The target is an RCK C-terminal domain-containing protein; domains of this family are best known as regulatory modules of potassium channels and transporters. The binder is a 64-residue minibinder. All structures and outcomes here are computed, and none has been measured at the bench.

Target sequence: MGVDVAVSTPRLMSALVEEAVSVGDLVRLLRFSHGDANLVELTLPEESALAGTQVGDVQWPQDTSLVTIIRGTRVLTPTREDSLEAGDELLFVAAQAREEQLEDLLSVRKES

Starting binder sequence: SPIYKEFEKLYEKVKKKAEYNKRMSIRATVVYNVFLFFKNSGYDAEGIIKELIEVLKEIYEELN

Structure prediction before any mutation:
Amino acid sequence: MGVDVAVSTPRLMSALVEEAVSVGDLVRLLRFSHGDANLVELTLPEESALAGTQVGDVQWPQDTSLVTIIRGTRVLTPTREDSLEAGDELLFVAAQAREEQLEDLLSVRKES
Amino acid sequence: SPIYKEFEKLYEKVKKKAEYNKRMSIRATVVYNVFLFFKNSGYDAEGIIKELIEVLKEIYEELN
Repeated sequence: MGVDVAVSTPRLMSALVEEAVSVGDLVRLLRFSHGDANLVELTLPEESALAGTQVGDVQWPQDTSLVTIIRGTRVLTPTREDSLEAGDELLFVAAQAREEQLEDLLSVRKES
Repeated sequence: SPIYKEFEKLYEKVKKKAEYNKRMSIRATVVYNVFLFFKNSGYDAEGIIKELIEVLKEIYEELN
């Protein structure tokens, strides 16, 4: 189907060329033609309760997977022991139905 | 499936051509990480891999 090719390519290039405009907002980079999953990016806010926690200690929503951390100019393949940092660009393969849960998780504020 | 090998062949060309362009190397690495997720998932992901190939082609053309 022509939808697969034309729809995916321009969005990924555009999104990764331009920095995220709003920290904490979900940006859909790719919509996968087969299934209801997307490649999405969320930038971890300064006030997020997840800042400083290890990837393996986070209760990620079902049907989501953290596949990449972009930290400044560095691209990290996440391990369970990696600590999340404020400002990290977190890239997930996520079921569309889980995107709100994922966005909510990253938006949980530190106590204060 | 031959599509997975097609992706890998193209990725190696893109990675080598982008090695001195950090922005393009980041993009290629992201695409590769998504590829690995689906390759290791057990899903029949051929359509998704074809989409990732098209993204790699765009990266490659921009590097020229």

The site on the target is mostly greasy. Its helices offer M13, L16 and V17, and its strands offer L30, L39, V67, I70, V75, L91 and V93. Polar spots interrupt this surface: T68 and T77, and the loop that runs through F32, S33 and H34. The binder meets it chiefly with two helices. From helix 2, I26, T29, V30, V34, F37 and F38 cover the greasy strands, while N33 hydrogen-bonds to T68 and to the backbone of V67. From helix 3, I48 rests against F32, and E51 hydrogen-bonds to S33. This design is the first reference, and each variant is compared with the best design so far.

## Variant 1: L52R

In the L52R variant, recognition of the target is predicted to be far poorer than in the reference, which stays as it is. L52 sits on binder helix 3, close to the target's L30 but hardly in contact with it. With arginine there, the model settles on no reliable pose, so there are no new contacts to read. A likely reason is that a charged side chain is a poor neighbor for a greasy leucine.

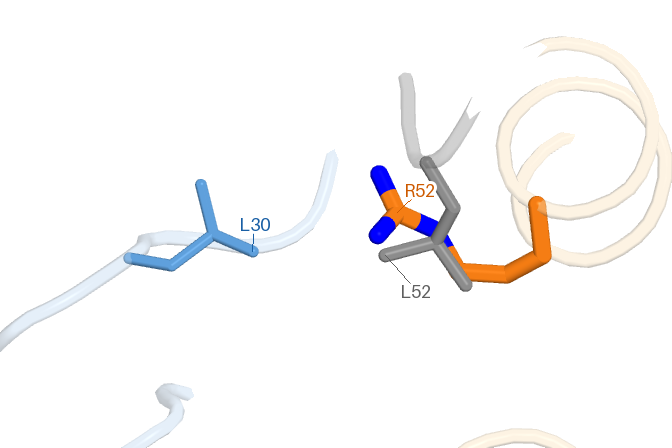
Close-up of L52R, with the old binder side chain in gray, the new one in orange and the target's L30 in blue. Each close-up shows one of several predicted models, with close polar atoms joined by dashes; the text follows the consensus of the predictions, so the two can differ.

## Variant 2: V34M and F37M

I'd call V34M with F37M a clear loser for predicted binding, and the reference is unchanged. Both residues sit on binder helix 2. V34 lies against the target's F32 and L39, and F37 against S65, V67 and V93. With both methionines in place, the pose is no longer reliable. Methionine is longer than valine and lacks phenylalanine's ring, so either change could plausibly hurt; the pair cannot say which does.

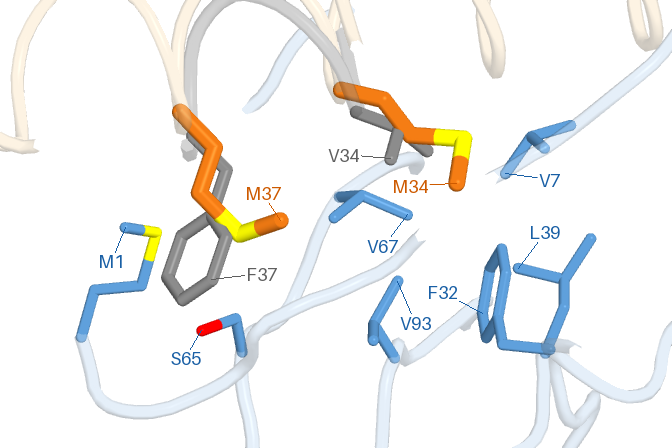
Close-up of V34M and F37M, with the target's F32, L39, S65, V67 and V93 among the residues drawn.

## Variant 3: I48F

In terms of predicted binding, I48F is an improvement over the reference, and it becomes the new one. I48, on binder helix 3, touches only the target's F32. F48 keeps that contact and adds H34. Nearby, E51 now also touches F32 and E58 gains a hydrogen bond to T9, while V34 lets go of F32. The larger aromatic side chain probably suits this spot because it can cover both F32 and H34.

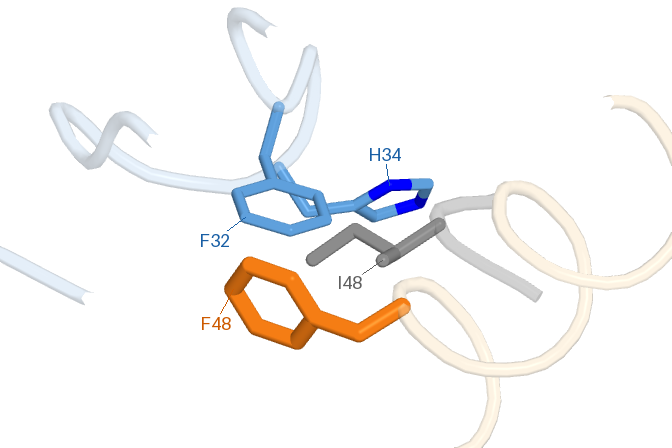
Close-up of I48F beside the target's F32 and H34.

## Variant 4: N33L

In the N33L variant, recognition of the target is predicted to be much poorer than in the reference, so N33 stays. This asparagine, on binder helix 2, hydrogen-bonds in the current reference to the target's T68 and T77. Leucine gives no dependable pose. The substitution is close in size but not in polarity: leucine's side chain cannot hydrogen-bond, which probably leaves the two threonines without a partner.

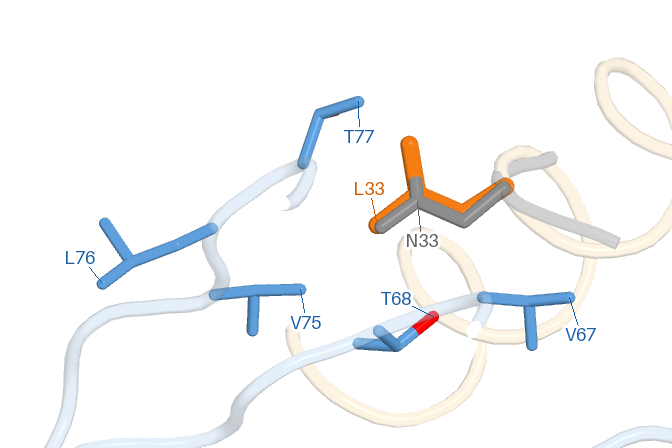
Close-up of N33L, with the target's V67, T68, V75, L76 and T77.

## Variant 5: F37H

I'd call F37H a winner for predicted binding, and it is carried forward. On binder helix 2, F37 covers the target's S65, V67 and V93; H37 keeps the two valines and gives up S65. Elsewhere, R27 gains a hydrogen bond to the backbone of L12, and E58 loses its contacts with T9. Histidine is more polar than phenylalanine but still has an aromatic ring, which may be why it holds the valines. The contacts do not fully explain the gain.

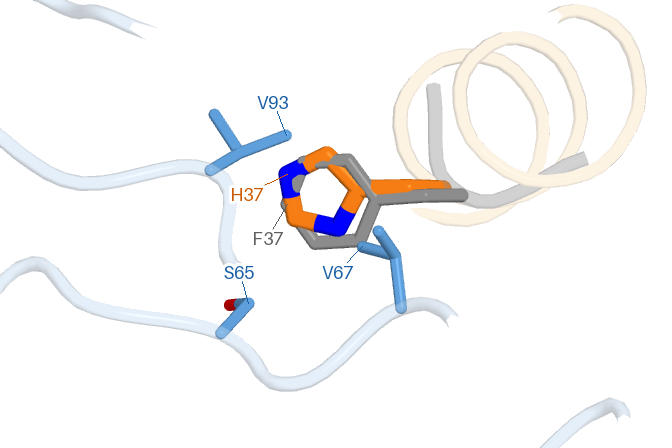
Close-up of F37H, with the target's S65, V67 and V93.

## Variant 6: V30N and V34W

In terms of predicted binding, V30N with V34W is a large step backward from the reference, which stays. Both valines are on binder helix 2: V30 touches the target's L16 and L91, and V34 touches L39. The double variant has no trustworthy pose. Asparagine brings polarity to a greasy patch, and tryptophan is far bulkier than valine. Either could be at fault, and the two are not tested apart.

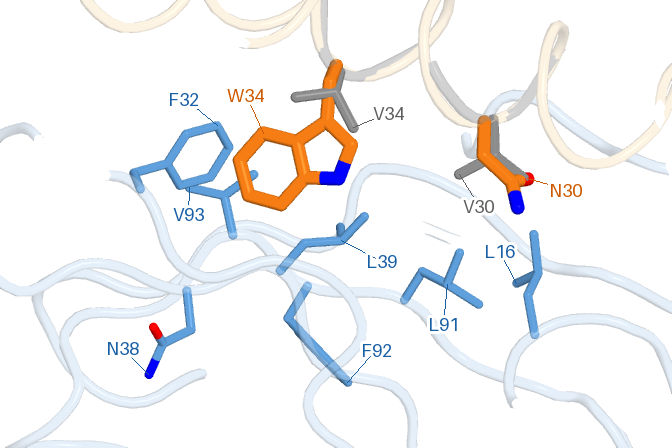
Close-up of V30N and V34W, the variant laid onto the earlier design's pose, with the target's L16, L39 and L91 among the residues drawn.

## Variant 7: K22E and T29E

In the K22E and T29E variant, recognition of the target is predicted to be better than in the reference, and both substitutions are carried forward. They sit on binder helix 2. K22 hardly meets the target's T73, whereas E22 makes contact with it. At position 29, threonine and glutamate both lie against V75. The pair makes the binder more negative, but the listed contacts show no charged partner on the target, so the gain is largely unexplained and cannot be assigned to either change.

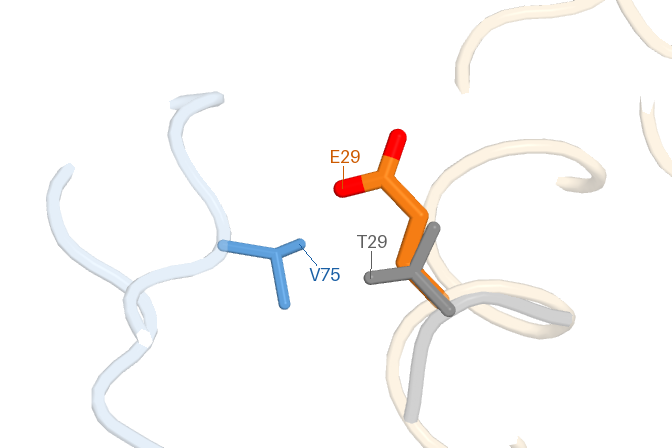
Close-up of T29E beside the target's V75.

## Variant 8: E58F

I'd call E58F a loser for predicted binding, and E58 stays. This glutamate, on binder helix 3, hydrogen-bonds to the backbone of the target's R11. F58 instead rests against S14. The trade probably costs more than it brings, since phenylalanine's side chain cannot make the hydrogen bond and serine is a small, polar partner for a ring.

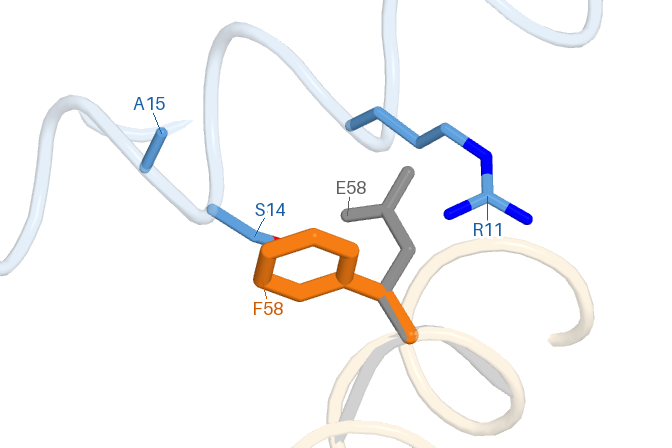
Close-up of E58F, the old binder laid onto the new pose, with the target's R11, S14 and A15.

## Variant 9: L52F

In terms of predicted binding, L52F is a large step backward from the reference, which keeps L52. In the current reference this leucine, on binder helix 3, touches the target's F32; F52 touches L30 instead. The neighbors move too. E51 loses F32 and its hydrogen bond to the backbone of S33, V55 loses L30, and F48 and E51 pick up V5. The larger ring probably does not fit here without disturbing the contacts around it.

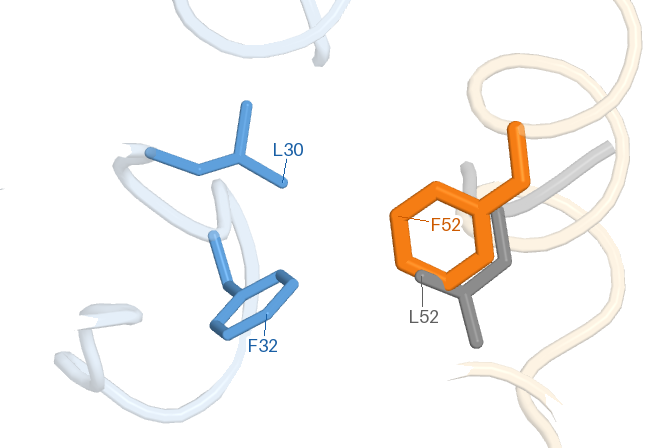
Close-up of L52F, with the target's L30 and F32.

## Variant 10: E51P

In the E51P variant, recognition of the target is predicted to be far poorer than in the reference, so E51 stays. From binder helix 3, E51 touches the target's F32 and S33 and hydrogen-bonds to S33, its backbone and H34. P51 has only a contact with L30. Two new greasy contacts, V30 with I70 and F38 with V93, do not make up for this. The likely reason is the lost hydrogen bonding, which proline's side chain cannot supply.

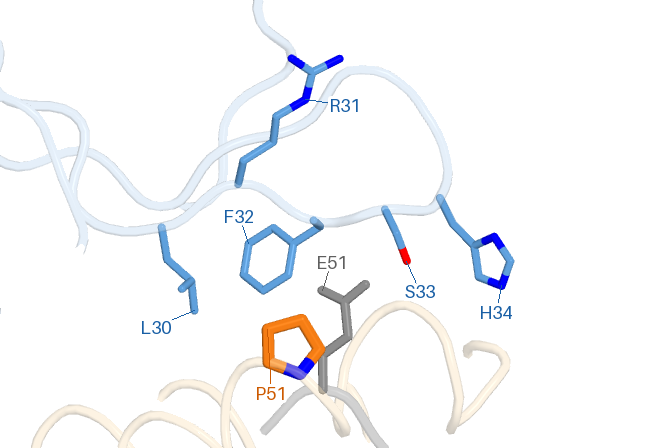
Close-up of E51P, with the target's L30, R31, F32, S33 and H34.

## Variant 11: K5E and E58F

I'd call K5E with E58F a loser for predicted binding, and the reference is unchanged. Position 5, on binder helix 1, has no steady contact with the target before or after. On helix 3, E58 again gives up its hydrogen bond to the backbone of R11, and this time F58 finds no steady contact at all. E58F alone also scores as a loss, so it may account for this result; what K5E adds is not shown.

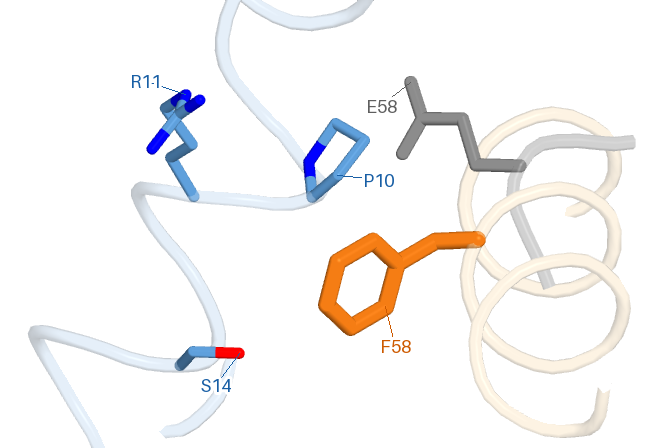
Close-up of E58F in the double variant, with the target's P10, R11 and S14.

## Variant 12: V30M, V31F and G47S

In terms of predicted binding, V30M, V31F and G47S together are a step backward from the reference, which stays. On binder helix 2, M30 keeps V30's contact with the target's L91 and adds I70, while F31 reaches L39, where V31 has only a faint contact with L12. On helix 3, S47 now touches H34. I26 and F38 gain contacts as well. The contacts therefore grow while the prediction falls, and they do not explain why. Crowding from the larger side chains is one possibility.

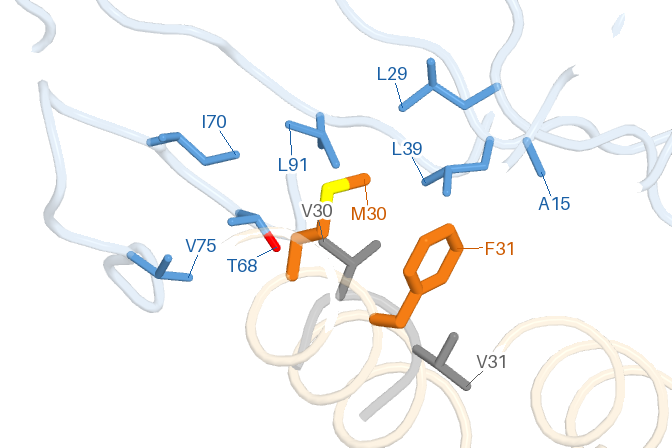
Close-up of V30M and V31F, with the target's L39, I70, V75 and L91 among the residues drawn.

## Variant 13: R27A

In the R27A variant, recognition of the target is predicted to be about equal to that of the reference, and R27 stays for now. This arginine, on binder helix 2, lies against the target's M13. A27 only grazes M13 and L16, but M24 now reaches M13, F38 reaches V93 and E58 hydrogen-bonds to T9. The positive charge at position 27 seems dispensable, perhaps because its neighbor M13 is greasy rather than acidic.

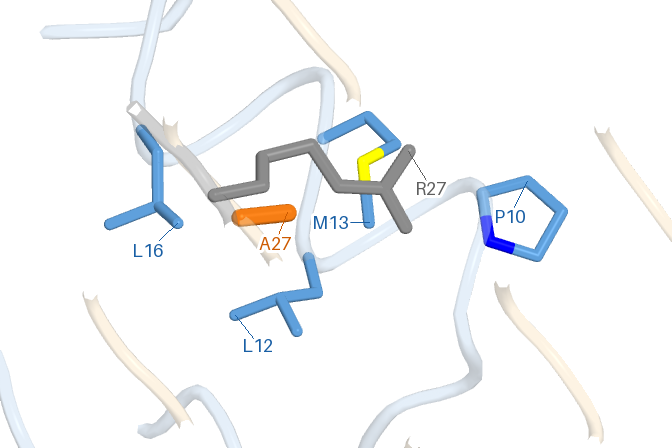
Close-up of R27A, with the target's P10, L12, M13 and L16.

## Variant 14: V34L and H37L

I'd call V34L with H37L a heavy loser for predicted binding, and the reference is unchanged. On binder helix 2, V34 touches the target's L39, and H37 touches V67 and V93. With two leucines, no reliable pose emerges. Leucine is bulkier than valine and lacks histidine's ring, so greasiness alone is apparently not enough here. The two effects cannot be separated.

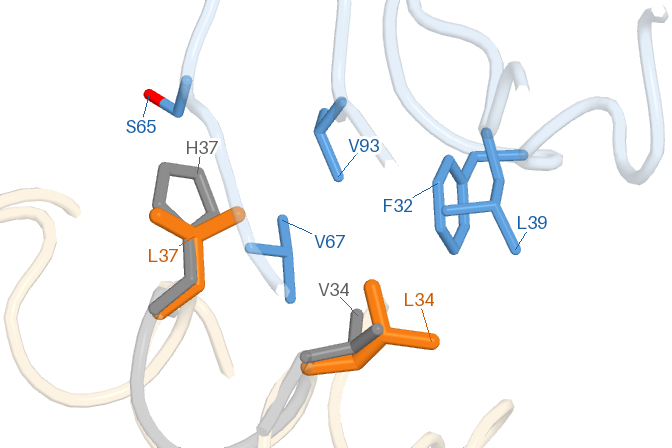
Close-up of V34L and H37L, with the target's F32, L39, S65, V67 and V93.

## Variant 15: V34S

In terms of predicted binding, V34S is a large step backward from the reference, and V34 stays. This single substitution tests the position alone. On binder helix 2, valine lies firmly against the target's L39, while S34 has only faint contact with L39 and V67. F38 gains V93, which does not rescue the design. Serine is probably too small and too polar to replace valine against a leucine.

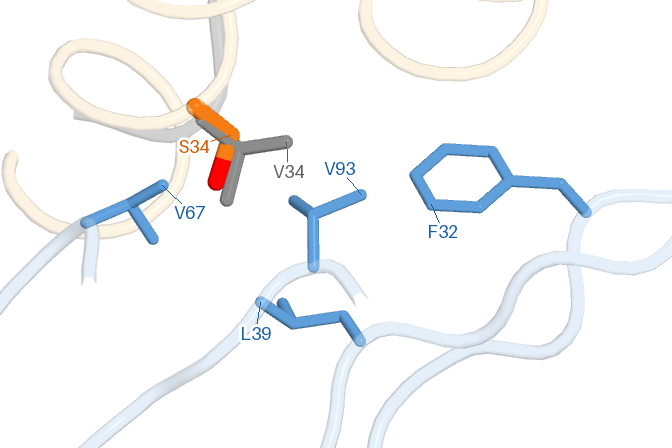
Close-up of V34S, with the target's F32, L39, V67 and V93.

## Variant 16: R27Y, H37Y and E51Y

In the R27Y, H37Y and E51Y variant, recognition of the target is predicted to be much poorer than in the reference, which stays. On binder helix 2, Y27 touches the target's M13 and L16 and hydrogen-bonds to the backbone of M13, and Y37 covers S65, V67 and V93. On helix 3, Y51 loses E51's contacts with F32, S33 and H34 and turns to V7 and L30. The whole pose shifts. Losing E51 probably matters, as E51P also fails, but the shares of the other two remain unknown.

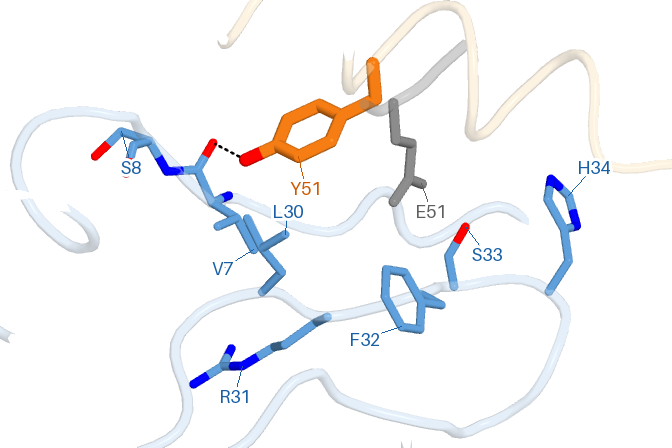
Close-up of E51Y, with the target's V7, L30, F32, S33 and H34 among the residues drawn.

## Variant 17: L10Q, R27P and Y43A

I'd call L10Q, R27P and Y43A together a winner for predicted binding, and all three are carried forward. Position 10, on binder helix 1, and position 43, in a loop, have no steady contact with the target before or after. On helix 2, R27 touches only M13, whereas P27 touches M13, L16 and V17. M24, F38 and F48 also gain contacts, and E22 loses T73. An uncharged side chain plausibly suits this greasy patch better, but R27P is not tested alone.

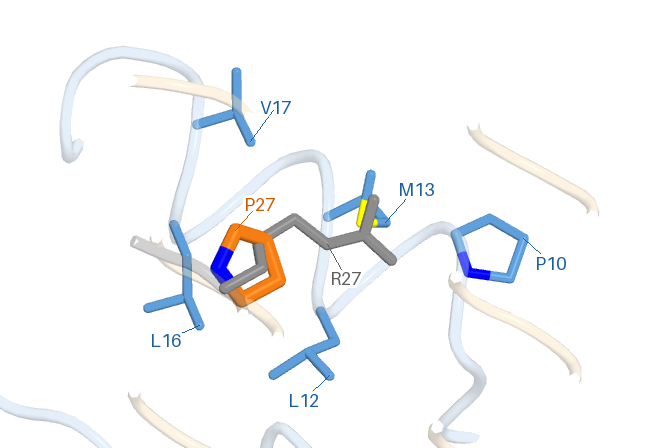
Close-up of R27P, with the target's P10, L12, M13, L16 and V17.

## Variant 18: R23E and I59R

In terms of predicted binding, R23E with I59R is a step backward from the reference, which stays. On binder helix 2, R23 hydrogen-bonds to the backbone of the target's V17; E23 has no steady contact. On helix 3, I59 lies against M13, while R59 moves to T9, which E62 now also touches. The pair probably gives up a hydrogen bond and a greasy contact for weaker ones, though neither loss is isolated.

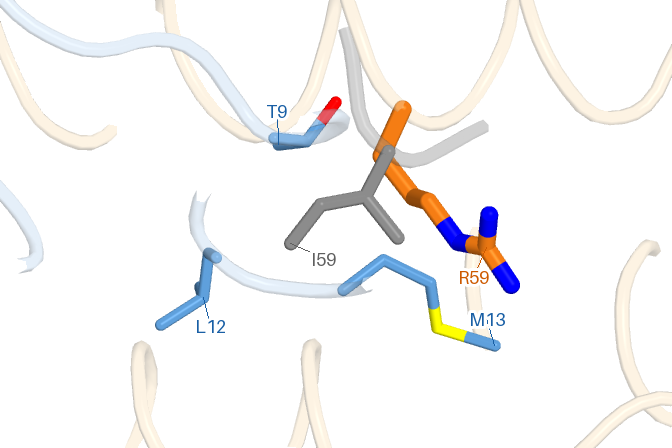
Close-up of I59R, with the target's T9, L12 and M13.

## The best design and what the target wants

The best design is the one from variant 17, predicted to bind far better than the start. It carries L10Q, K22E, R27P, T29E, F37H, Y43A and I48F.

Final binder sequence: SPIYKEFEKQYEKVKKKAEYNERMSIPAEVVYNVFLHFKNSGADAEGFIKELIEVLKEIYEELN

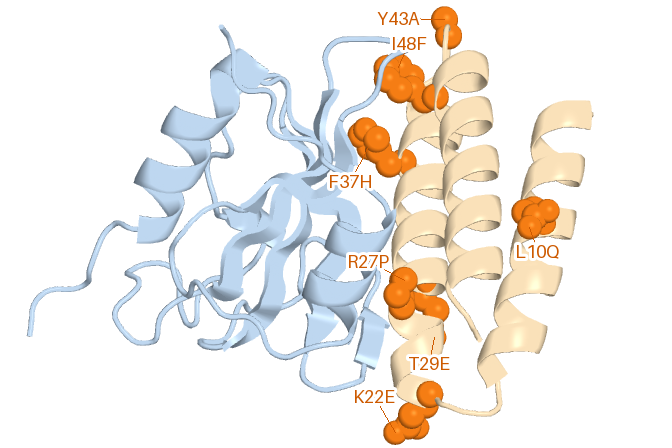
The whole final complex, with the target in pale blue, the binder in pale orange and the side chains that differ from the start as orange spheres.

The predictions favor a binder that matches this site's mix of greasy and polar spots. On helix 2, position 34 wants valine against L39: serine fails alone, and methionine, tryptophan and leucine all fail in company. Position 33 wants asparagine for T68 and T77. Position 37 does best with histidine against V67 and V93, although the failures of methionine, leucine and tyrosine there all come alongside other changes. Position 30 is safest as valine, and position 27 tolerates losing its charge and may gain from proline.

On helix 3, position 48 favors phenylalanine against F32 and H34. Position 51 needs glutamate for S33 and H34, position 52 a leucine rather than a charge or a larger ring, and position 58 a glutamate rather than phenylalanine. R23 and I59 look worth keeping, though they are changed only together.

The predictions warn most against removing the hydrogen-bonding side chains at 33 and 51, and against resizing the well-fitted valine at 34 or leucine at 52. They also show that more contacts do not guarantee a better design.